Researcher: The site on this bacterial glutaredoxin sets an exposed strand beside helices, with acidic and basic side chains scattered around small nonpolar patches. A binder has to cover that uneven surface while finding partners for the polar groups it buries. Ours is a nanobody, numbered sequentially along its chain, as is the target.

The target sequence is: MTVKVYSTKTCPWCVKVKEYLDSLHVAFDEVDVSADREAAMELVKKTKQMGVPVTQIEDRFIVGYDPGSLETCLREAGLL

The starting nanobody is: QVQLVESGGGSAQPGGSLRLSCAVSGSDFRVIAAGWFRQAPGKQRELVARINRRDGRTNYADSVKGRFTISRDNGWNTVYLQSNSLKPEDSAVYYCNVIADLLGLHLVREYWGQGTQVTVSS

Predicted starting complex, target first:
């Protein structure tokens, strides 16, 4: 998969991101940063912060619920 | 950091035209999409027009199709909205919007201008 969503189990905005991607019929992997230390470290390295949701599309990271950036990056990656 | 400053707003009569401009400034970024949104009193902010850098495709709200045209300069330092055949219902604050790659960070962010008022008399 070229799309990953960094999330935790109790994250309402993570649900919003996943619902948005589902509405676009975009497949994604979920990464639970509370259960995966390496993923949490990668998140901090790439985004300079520890919050979720973060969506990775190829080598781009989008912090938070940001449909405009998500759609743009998905189109650039050929997934829309 | 990216900063957006809109200009070209003001008053128009029905059937008139306005050209909105959005100056894009800052360092260490590359614009990948730009757009215009608007918000009238008591309404939600709505997309008016968007243009994508990769393929140049544009998208317009149904309410402005055929009347409004989004464009930009070659360097993406200025984004424009040519607003023709204006109607009273086009009255709103218009916001410039940019989606940018932040060079060196693998991060994409959305940026907004402060807005410029467009008022079309009834």
């Amino acid at each position: 998969m070229t799309v990953k969503v960094y999330s935790t189990k109790t994250c309402p905005w993570c649900v919003k991101v996943k619902e948005y991607l589902d509405s676009l019929h975009v497949a994604f992997d979920e990464v639970d940063v509370s259960a995966d230390r390496e993923a949490a470290m990668e998140l901090v390295k790439k985004t300079k912060q520890m919050g979720v949701p973060v969506t990775q599309i190829e080598d781009r990271f989008i912090v938070g619920y940001d449909p405009g950036s998500l759609e743009t990056c998905l189109r650039e990656a050929g997934l829309l | 950091q990216v900063q957006l400053v809109e200009s070209g707003g003001g008053s128009a009569q029905p059937g008139g035209s306005l050209r909105l401009s959005c100056a894009v400034s800052g360092s260490d970024f590359r614009v990948i999409a730009a757009g215009w949104f608007r918000q009238a009193p008591g309404k939600q902010r709505e997309l008016v027009a968007r243009i994508n850098r990769r393929d140049g495709r544009t998208n317009y709200a149904d309410s402005v199709k055929g009347r409004f045209t989004i464009s930009r300069d070659n360097g993406w330092n200025t984004v424009y909205l040519q607003s023709n055949s204006l109607k009273p219902e086009d009255s709103a604050v218009y916001y410039c919007n940019v989606i940018a790659d932040l060079l060196g960070l693998h991060l994409v962010r959305e940026y907004w201008g402060q807005g410029t008022q467009v008022t079309v008399s009834s």

How do they meet?

Modeller: Every structure and binding outcome here is a prediction from modelled complexes, not a measurement. The binder's CDR3 loop lies along the target strand, where its His106 and Val108 make backbone hydrogen bonds with target Phe61. Binder Ile32 and Ile99 rest against a helix, and binder Arg50 and Asp101 form salt bridges with target Glu71 and Arg60, respectively. Each design is compared with the template, the best sequence so far.

Researcher: What happens with I32L and I99F in the binder?

Modeller: That design is predicted to bind far worse. In the template, Ile32 in CDR1 touches target Thr72, while Ile99 in CDR3 covers target Gly68, Ser69 and Thr72. Both replacements stay hydrophobic but change shape against the same helix. No reliable pose emerges, so their new contacts are unknown.

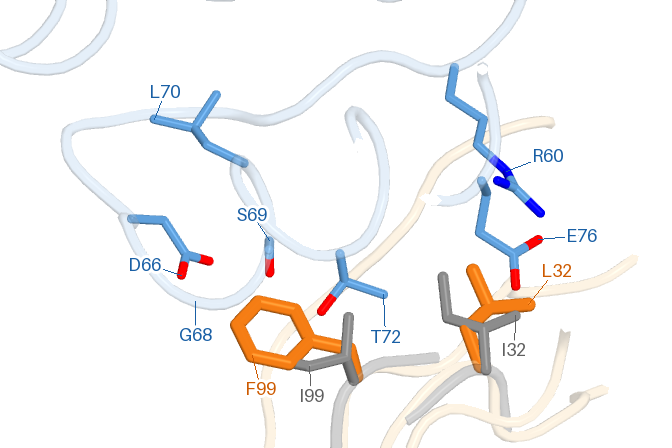
I99F and I32L are overlaid on the template's pose near target Gly68, Ser69 and Thr72, with old side chains gray, new ones orange and target residues blue. Here and below, any dashes link polar atoms that lie close in one sampled model; the text counts only contacts that most of the models share.

Researcher: And I99F paired with T58I?

Modeller: It ranks worse, again without a dependable pose. Binder Thr58, in CDR2, has no lasting contact with the target. That makes the ring at 99 the likelier cause in this template, though the pairing cannot prove it.

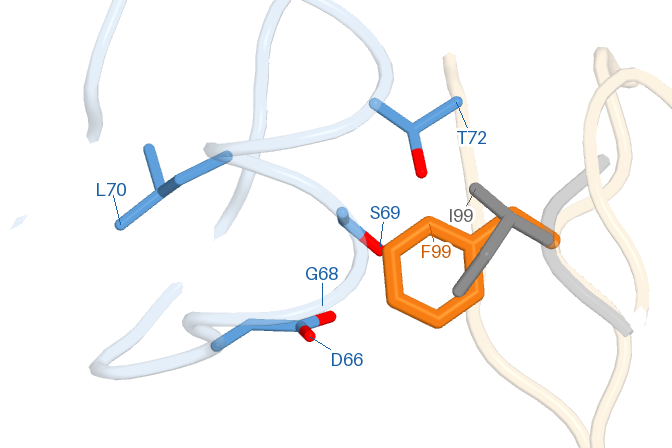
I99F is overlaid on the template's pose beside target Gly68, Ser69 and Thr72.

Researcher: What about I32L, T58I and I99F together?

Modeller: The combination is predicted to be deleterious, and its placement is uncertain. The loss is smaller than without T58I, which the contacts do not explain. All the designs so far share Phe99, suggesting that the starting interface does not readily accommodate it.

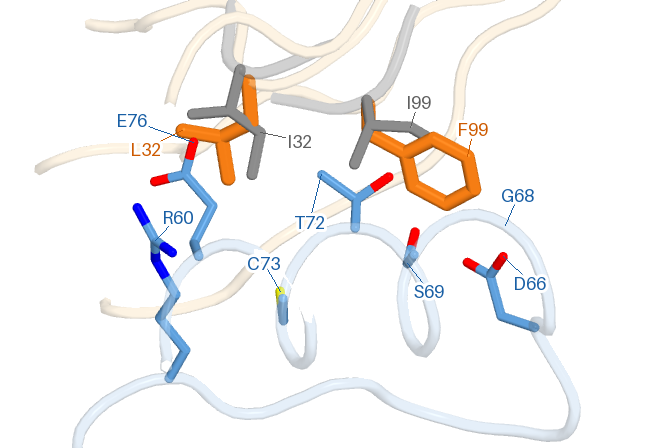
I32L and I99F are overlaid on the template's pose near target Ser69, Thr72 and Glu76.

Researcher: How do A33V and L107D fare?

Modeller: They rank far worse. Binder Ala33 only grazes target Thr72, but Leu107 sits against target Thr47 and Phe61. The model cannot place the variant convincingly. A plausible reason is that aspartate must shed water to occupy a largely nonpolar patch, with little in return.

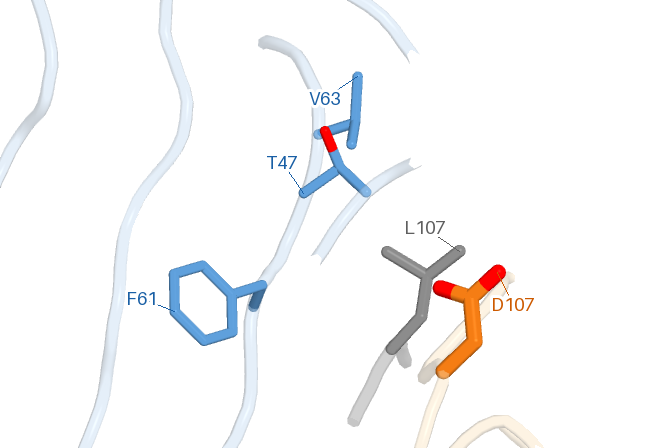
L107D is overlaid on the template's pose beside target Thr47, Phe61 and Val63.

Researcher: Suppose the mutations are I32H, H106Y and R109Q.

Modeller: Predicted binding is far worse, with no settled pose. Binder Ile32 gives up its aliphatic side chain beside target Thr72, and Arg109, which just brushes target Ser69, loses its charge. His106 lies against target Lys46 and Phe61 and hydrogen-bonds to the backbone of Asp59, a fit that the longer tyrosine may not reproduce.

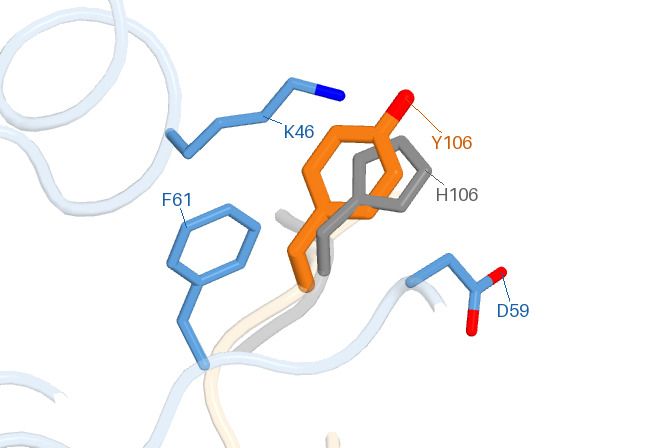
H106Y is shown with target Lys46, Asp59 and Phe61.

Researcher: What do R54S, L107M and V108Y do?

Modeller: They are predicted to bind worse, and the new arrangement is unresolved. Serine shortens binder Arg54, which touches target Glu76, and methionine puts a more flexible chain at 107. Val108 nestles against target Arg60 and Cys73, where a tyrosine ring could crowd the strand pairing. Any of these may contribute.

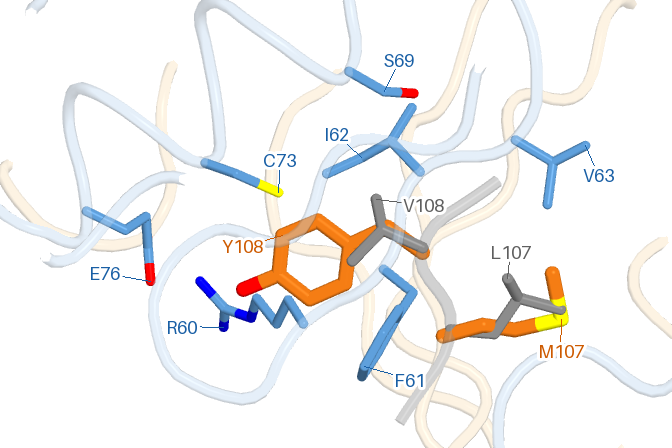
V108Y and L107M are overlaid on the template's pose near target Arg60, Phe61 and Cys73.

Researcher: And H106Y with V108L?

Modeller: This design ranks far worse. Both binder positions hydrogen-bond through their backbones to target Phe61, and both side chains grow. Leucine also lacks the beta branching that suits valine to a strand. With no trustworthy pose, disrupted pairing remains an inference.

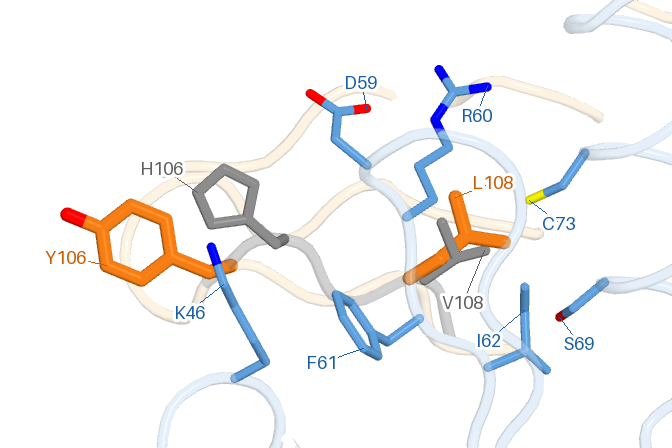
V108L and H106Y are overlaid on the template's pose around target Arg60, Phe61 and Cys73.

Researcher: What follows from I32E and R50K?

Modeller: The pair is predicted to be deleterious and yields no clear complex. Glutamate brings a negative charge to the binder's contact with target Thr72, near the acidic Glu76. Lysine keeps the positive charge at 50, but may not match arginine's reach and geometry in the salt bridge with target Glu71.

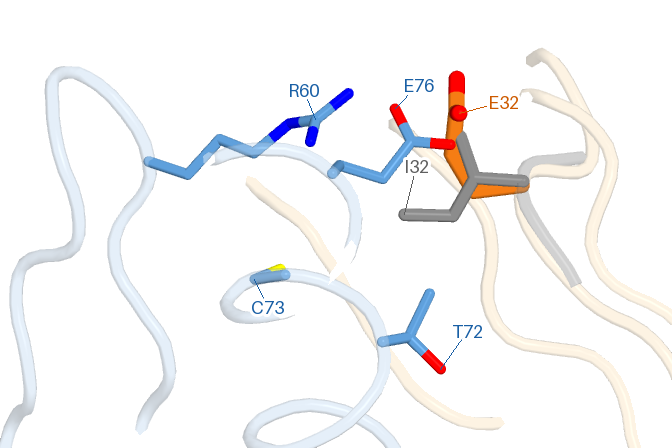
I32E is overlaid on the template's pose near target Arg60, Thr72 and Glu76.

Researcher: How about A33P and L107Y?

Modeller: They rank far worse, leaving the binder's position in doubt. Proline removes a backbone NH and constrains the chain at the end of CDR1. Tyrosine may be too bulky for the spot Leu107 fills against target Thr47 and Phe61. The two effects cannot be separated.

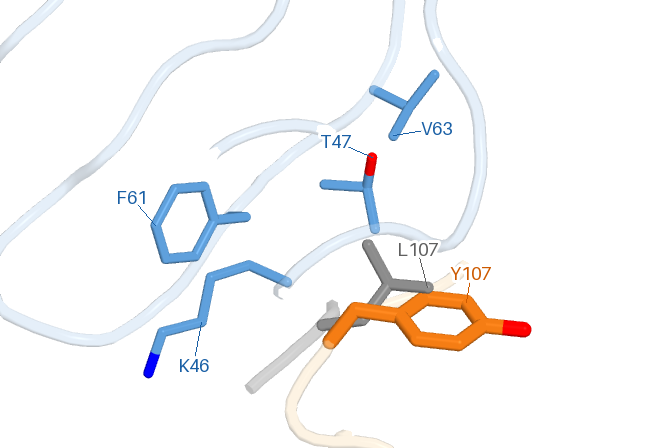
L107Y is overlaid on the template's pose beside target Thr47, Phe61 and Val63.

Researcher: And L107Y alongside H106W?

Modeller: That is predicted to bind far worse. Large aromatics now replace neighbouring binder residues that both lean on target Phe61. No firm pose results, but I suspect that the added bulk hinders the close approach needed for backbone hydrogen bonds.

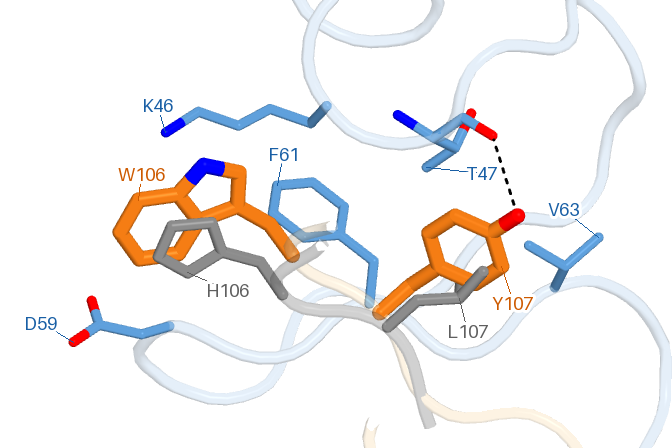
H106W and L107Y are shown with target Lys46, Thr47, Asp59 and Phe61.

Researcher: What is the outcome for H106N and E110S?

Modeller: The design ranks far better and becomes the template. Binder Glu110 sits close to target Asp66 in the starting design, putting negative charges together. Ser110 instead hydrogen-bonds to Asp66, through both its side chain and its backbone. Asn106 keeps the backbone bond to target Phe61 but loses histidine's other contacts. Trading repulsion for hydrogen bonding seems the likelier source of the gain, although neither mutation appears alone.

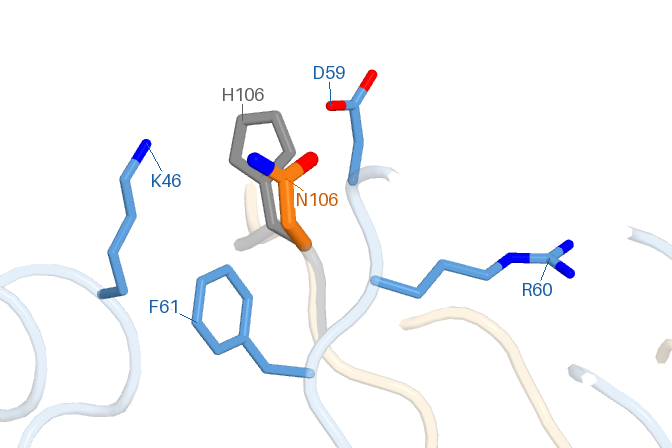
H106N is shown with target Lys46, Asp59, Arg60 and Phe61.

Researcher: On that template, what do I99H and V108S do?

Modeller: Their predicted effect is strongly deleterious. Binder Ile99 covers target Gly68 and Ser69, and Val108 lies against target Arg60 and Cys73. Both become more polar, and serine is smaller too. Lost hydrophobic packing could account for the result, though the pose is too uncertain to tell.

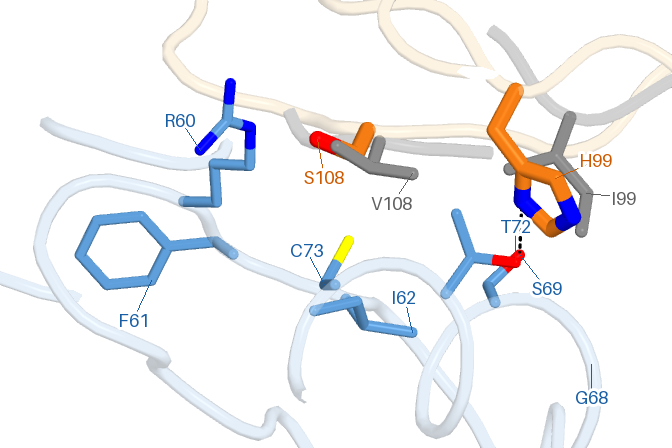
V108S and I99H are shown near target Arg60, Gly68, Ser69 and Cys73.

Researcher: What about I32L with G104D?

Modeller: It is predicted to be neutral, so the template stays. Binder Leu32 keeps the contact with target Thr72 and also reaches Glu76, while Val108 picks up target Ser69. Position 104 in CDR3 makes no consistent contact as either glycine or aspartate. Extra contacts need not improve a prediction.

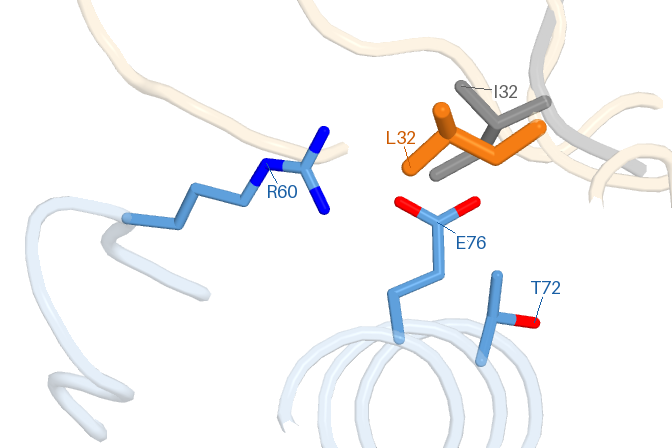
I32L is shown with target Arg60, Thr72 and Glu76.

Researcher: And I99F with N106H?

Modeller: This design is predicted to bind better, and both mutations carry forward. The pose shifts. Binder Phe99 rests on target Asp66 and Ser69, where isoleucine covered Gly68 and Ser69. The restored His106 touches and hydrogen-bonds to target Asp59, retaining the backbone bond to Phe61. Binder Ile32 moves from target Thr72 to Ser69, and Arg54 leaves target Glu76. New salt bridges join binder Arg30 to target Glu76 and binder Arg50 to target Asp66.

Phe99 ranks worse in the earlier designs, which all retain Glu110. Perhaps removing that charge lets the binder settle nearer Asp66 in a way that suits the ring.

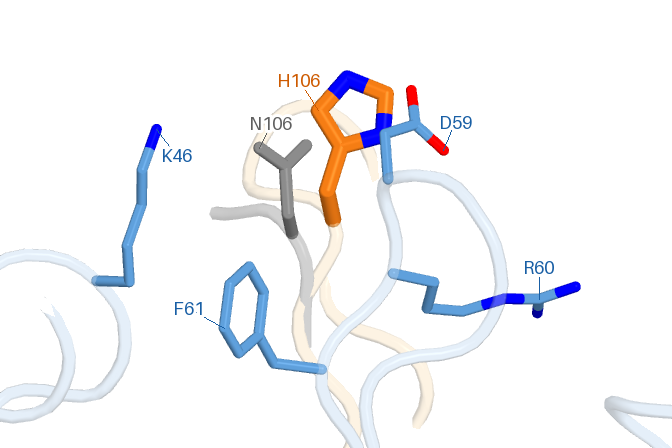
N106H is shown with target Lys46, Asp59, Arg60 and Phe61.

Researcher: From there, how do R50Q and F99Y perform?

Modeller: They rank far worse, without a credible pose. Both alter how the binder meets target Asp66. Glutamine lacks the charge for Arg50's salt bridge, and tyrosine adds a hydroxyl that needs room and a partner where Phe99 lies against Asp66 and Ser69. Either could be costly.

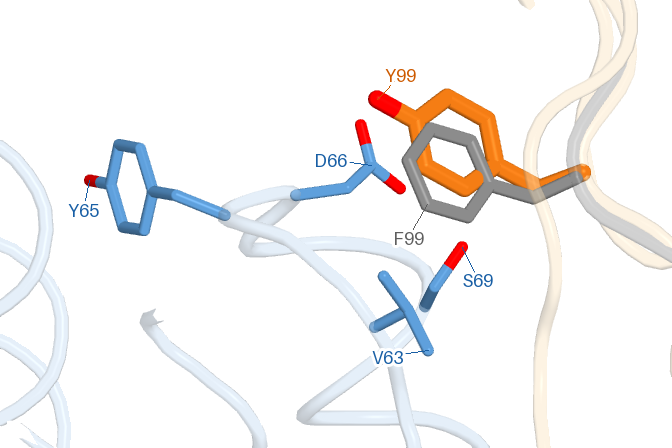
F99Y is overlaid on the template's pose near target Tyr65, Asp66 and Ser69.

Researcher: What happens with I32R and R54T?

Modeller: Binding is predicted to be far worse, and no well-defined complex forms. In this template, binder Arg54 makes a salt bridge with target Glu71 and lies along Thr72 and Arg75, despite sharing the latter's charge. Threonine has neither that reach nor that charge. Meanwhile, a long charged side chain may fit poorly where Ile32 meets target Ser69.

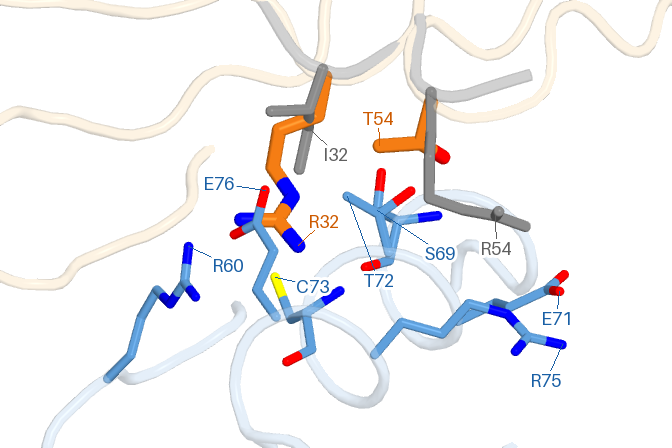
R54T and I32R are overlaid on the template's pose near target Ser69, Glu71, Thr72 and Arg75.

Researcher: And I32L, A33V and T58I?

Modeller: Together they rank better and are kept. Binder Leu32 holds the contact with target Ser69, and Ile58, like threonine, has no persistent target contact. Val33 packs against target Asp66 and Gly68, whereas alanine only skims Asp66 and Ser69. Filling that space may explain the gain, but no design isolates it.

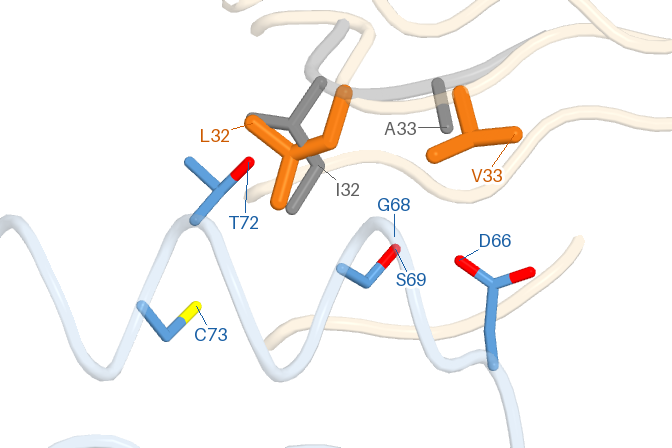
I32L and A33V are shown with target Asp66, Gly68, Ser69 and Thr72.

Researcher: Which design comes out best overall?

Modeller: That one, carrying I32L, A33V, T58I, I99F and E110S. It ranks far better than the start, and its predicted interface is confident.

Its sequence is: QVQLVESGGGSAQPGGSLRLSCAVSGSDFRVLVAGWFRQAPGKQRELVARINRRDGRINYADSVKGRFTISRDNGWNTVYLQSNSLKPEDSAVYYCNVFADLLGLHLVRSYWGQGTQVTVSS

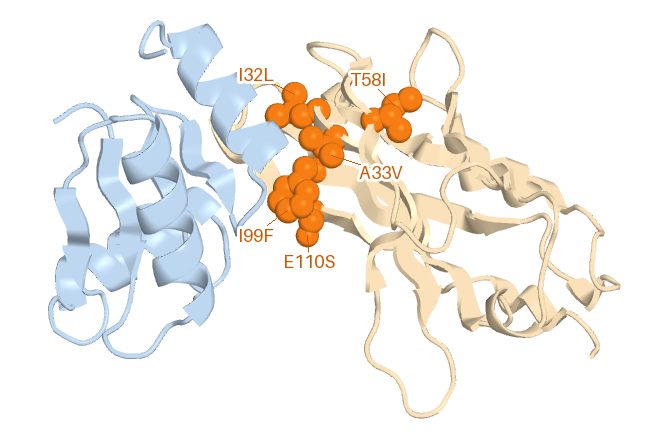
The final complex has the target in pale blue and the binder in pale orange, with side chains that differ from the start as orange spheres.

Researcher: So what does this target want from a binder?

Modeller: The predictions favor a CDR3 that pairs with the target strand, with binder His106 and Val108 bonding to the backbone of Phe61, and Val108 also to Val63. They favor moderate side chains there: histidine or asparagine at 106, leucine at 107 against target Thr47 and Phe61, and compact valine at 108. Hydrophobic Leu32, Val33 and Phe99 cover the target's Asp66 to Ser69 stretch, with the ring favored only in designs carrying small, uncharged Ser110.

Around that core, they favor complementary charges: binder Arg54 and Arg57 facing target Glu71, Arg30 facing Glu76, and Asp101 facing Arg60. They argue against an acid at 110 beside target Asp66, tyrosine or tryptophan at 106 to 108, charged residues at 32 or 107, and replacing Arg50 or Arg54. Because the mutations come in groups, these preferences are better supported in combination than singly.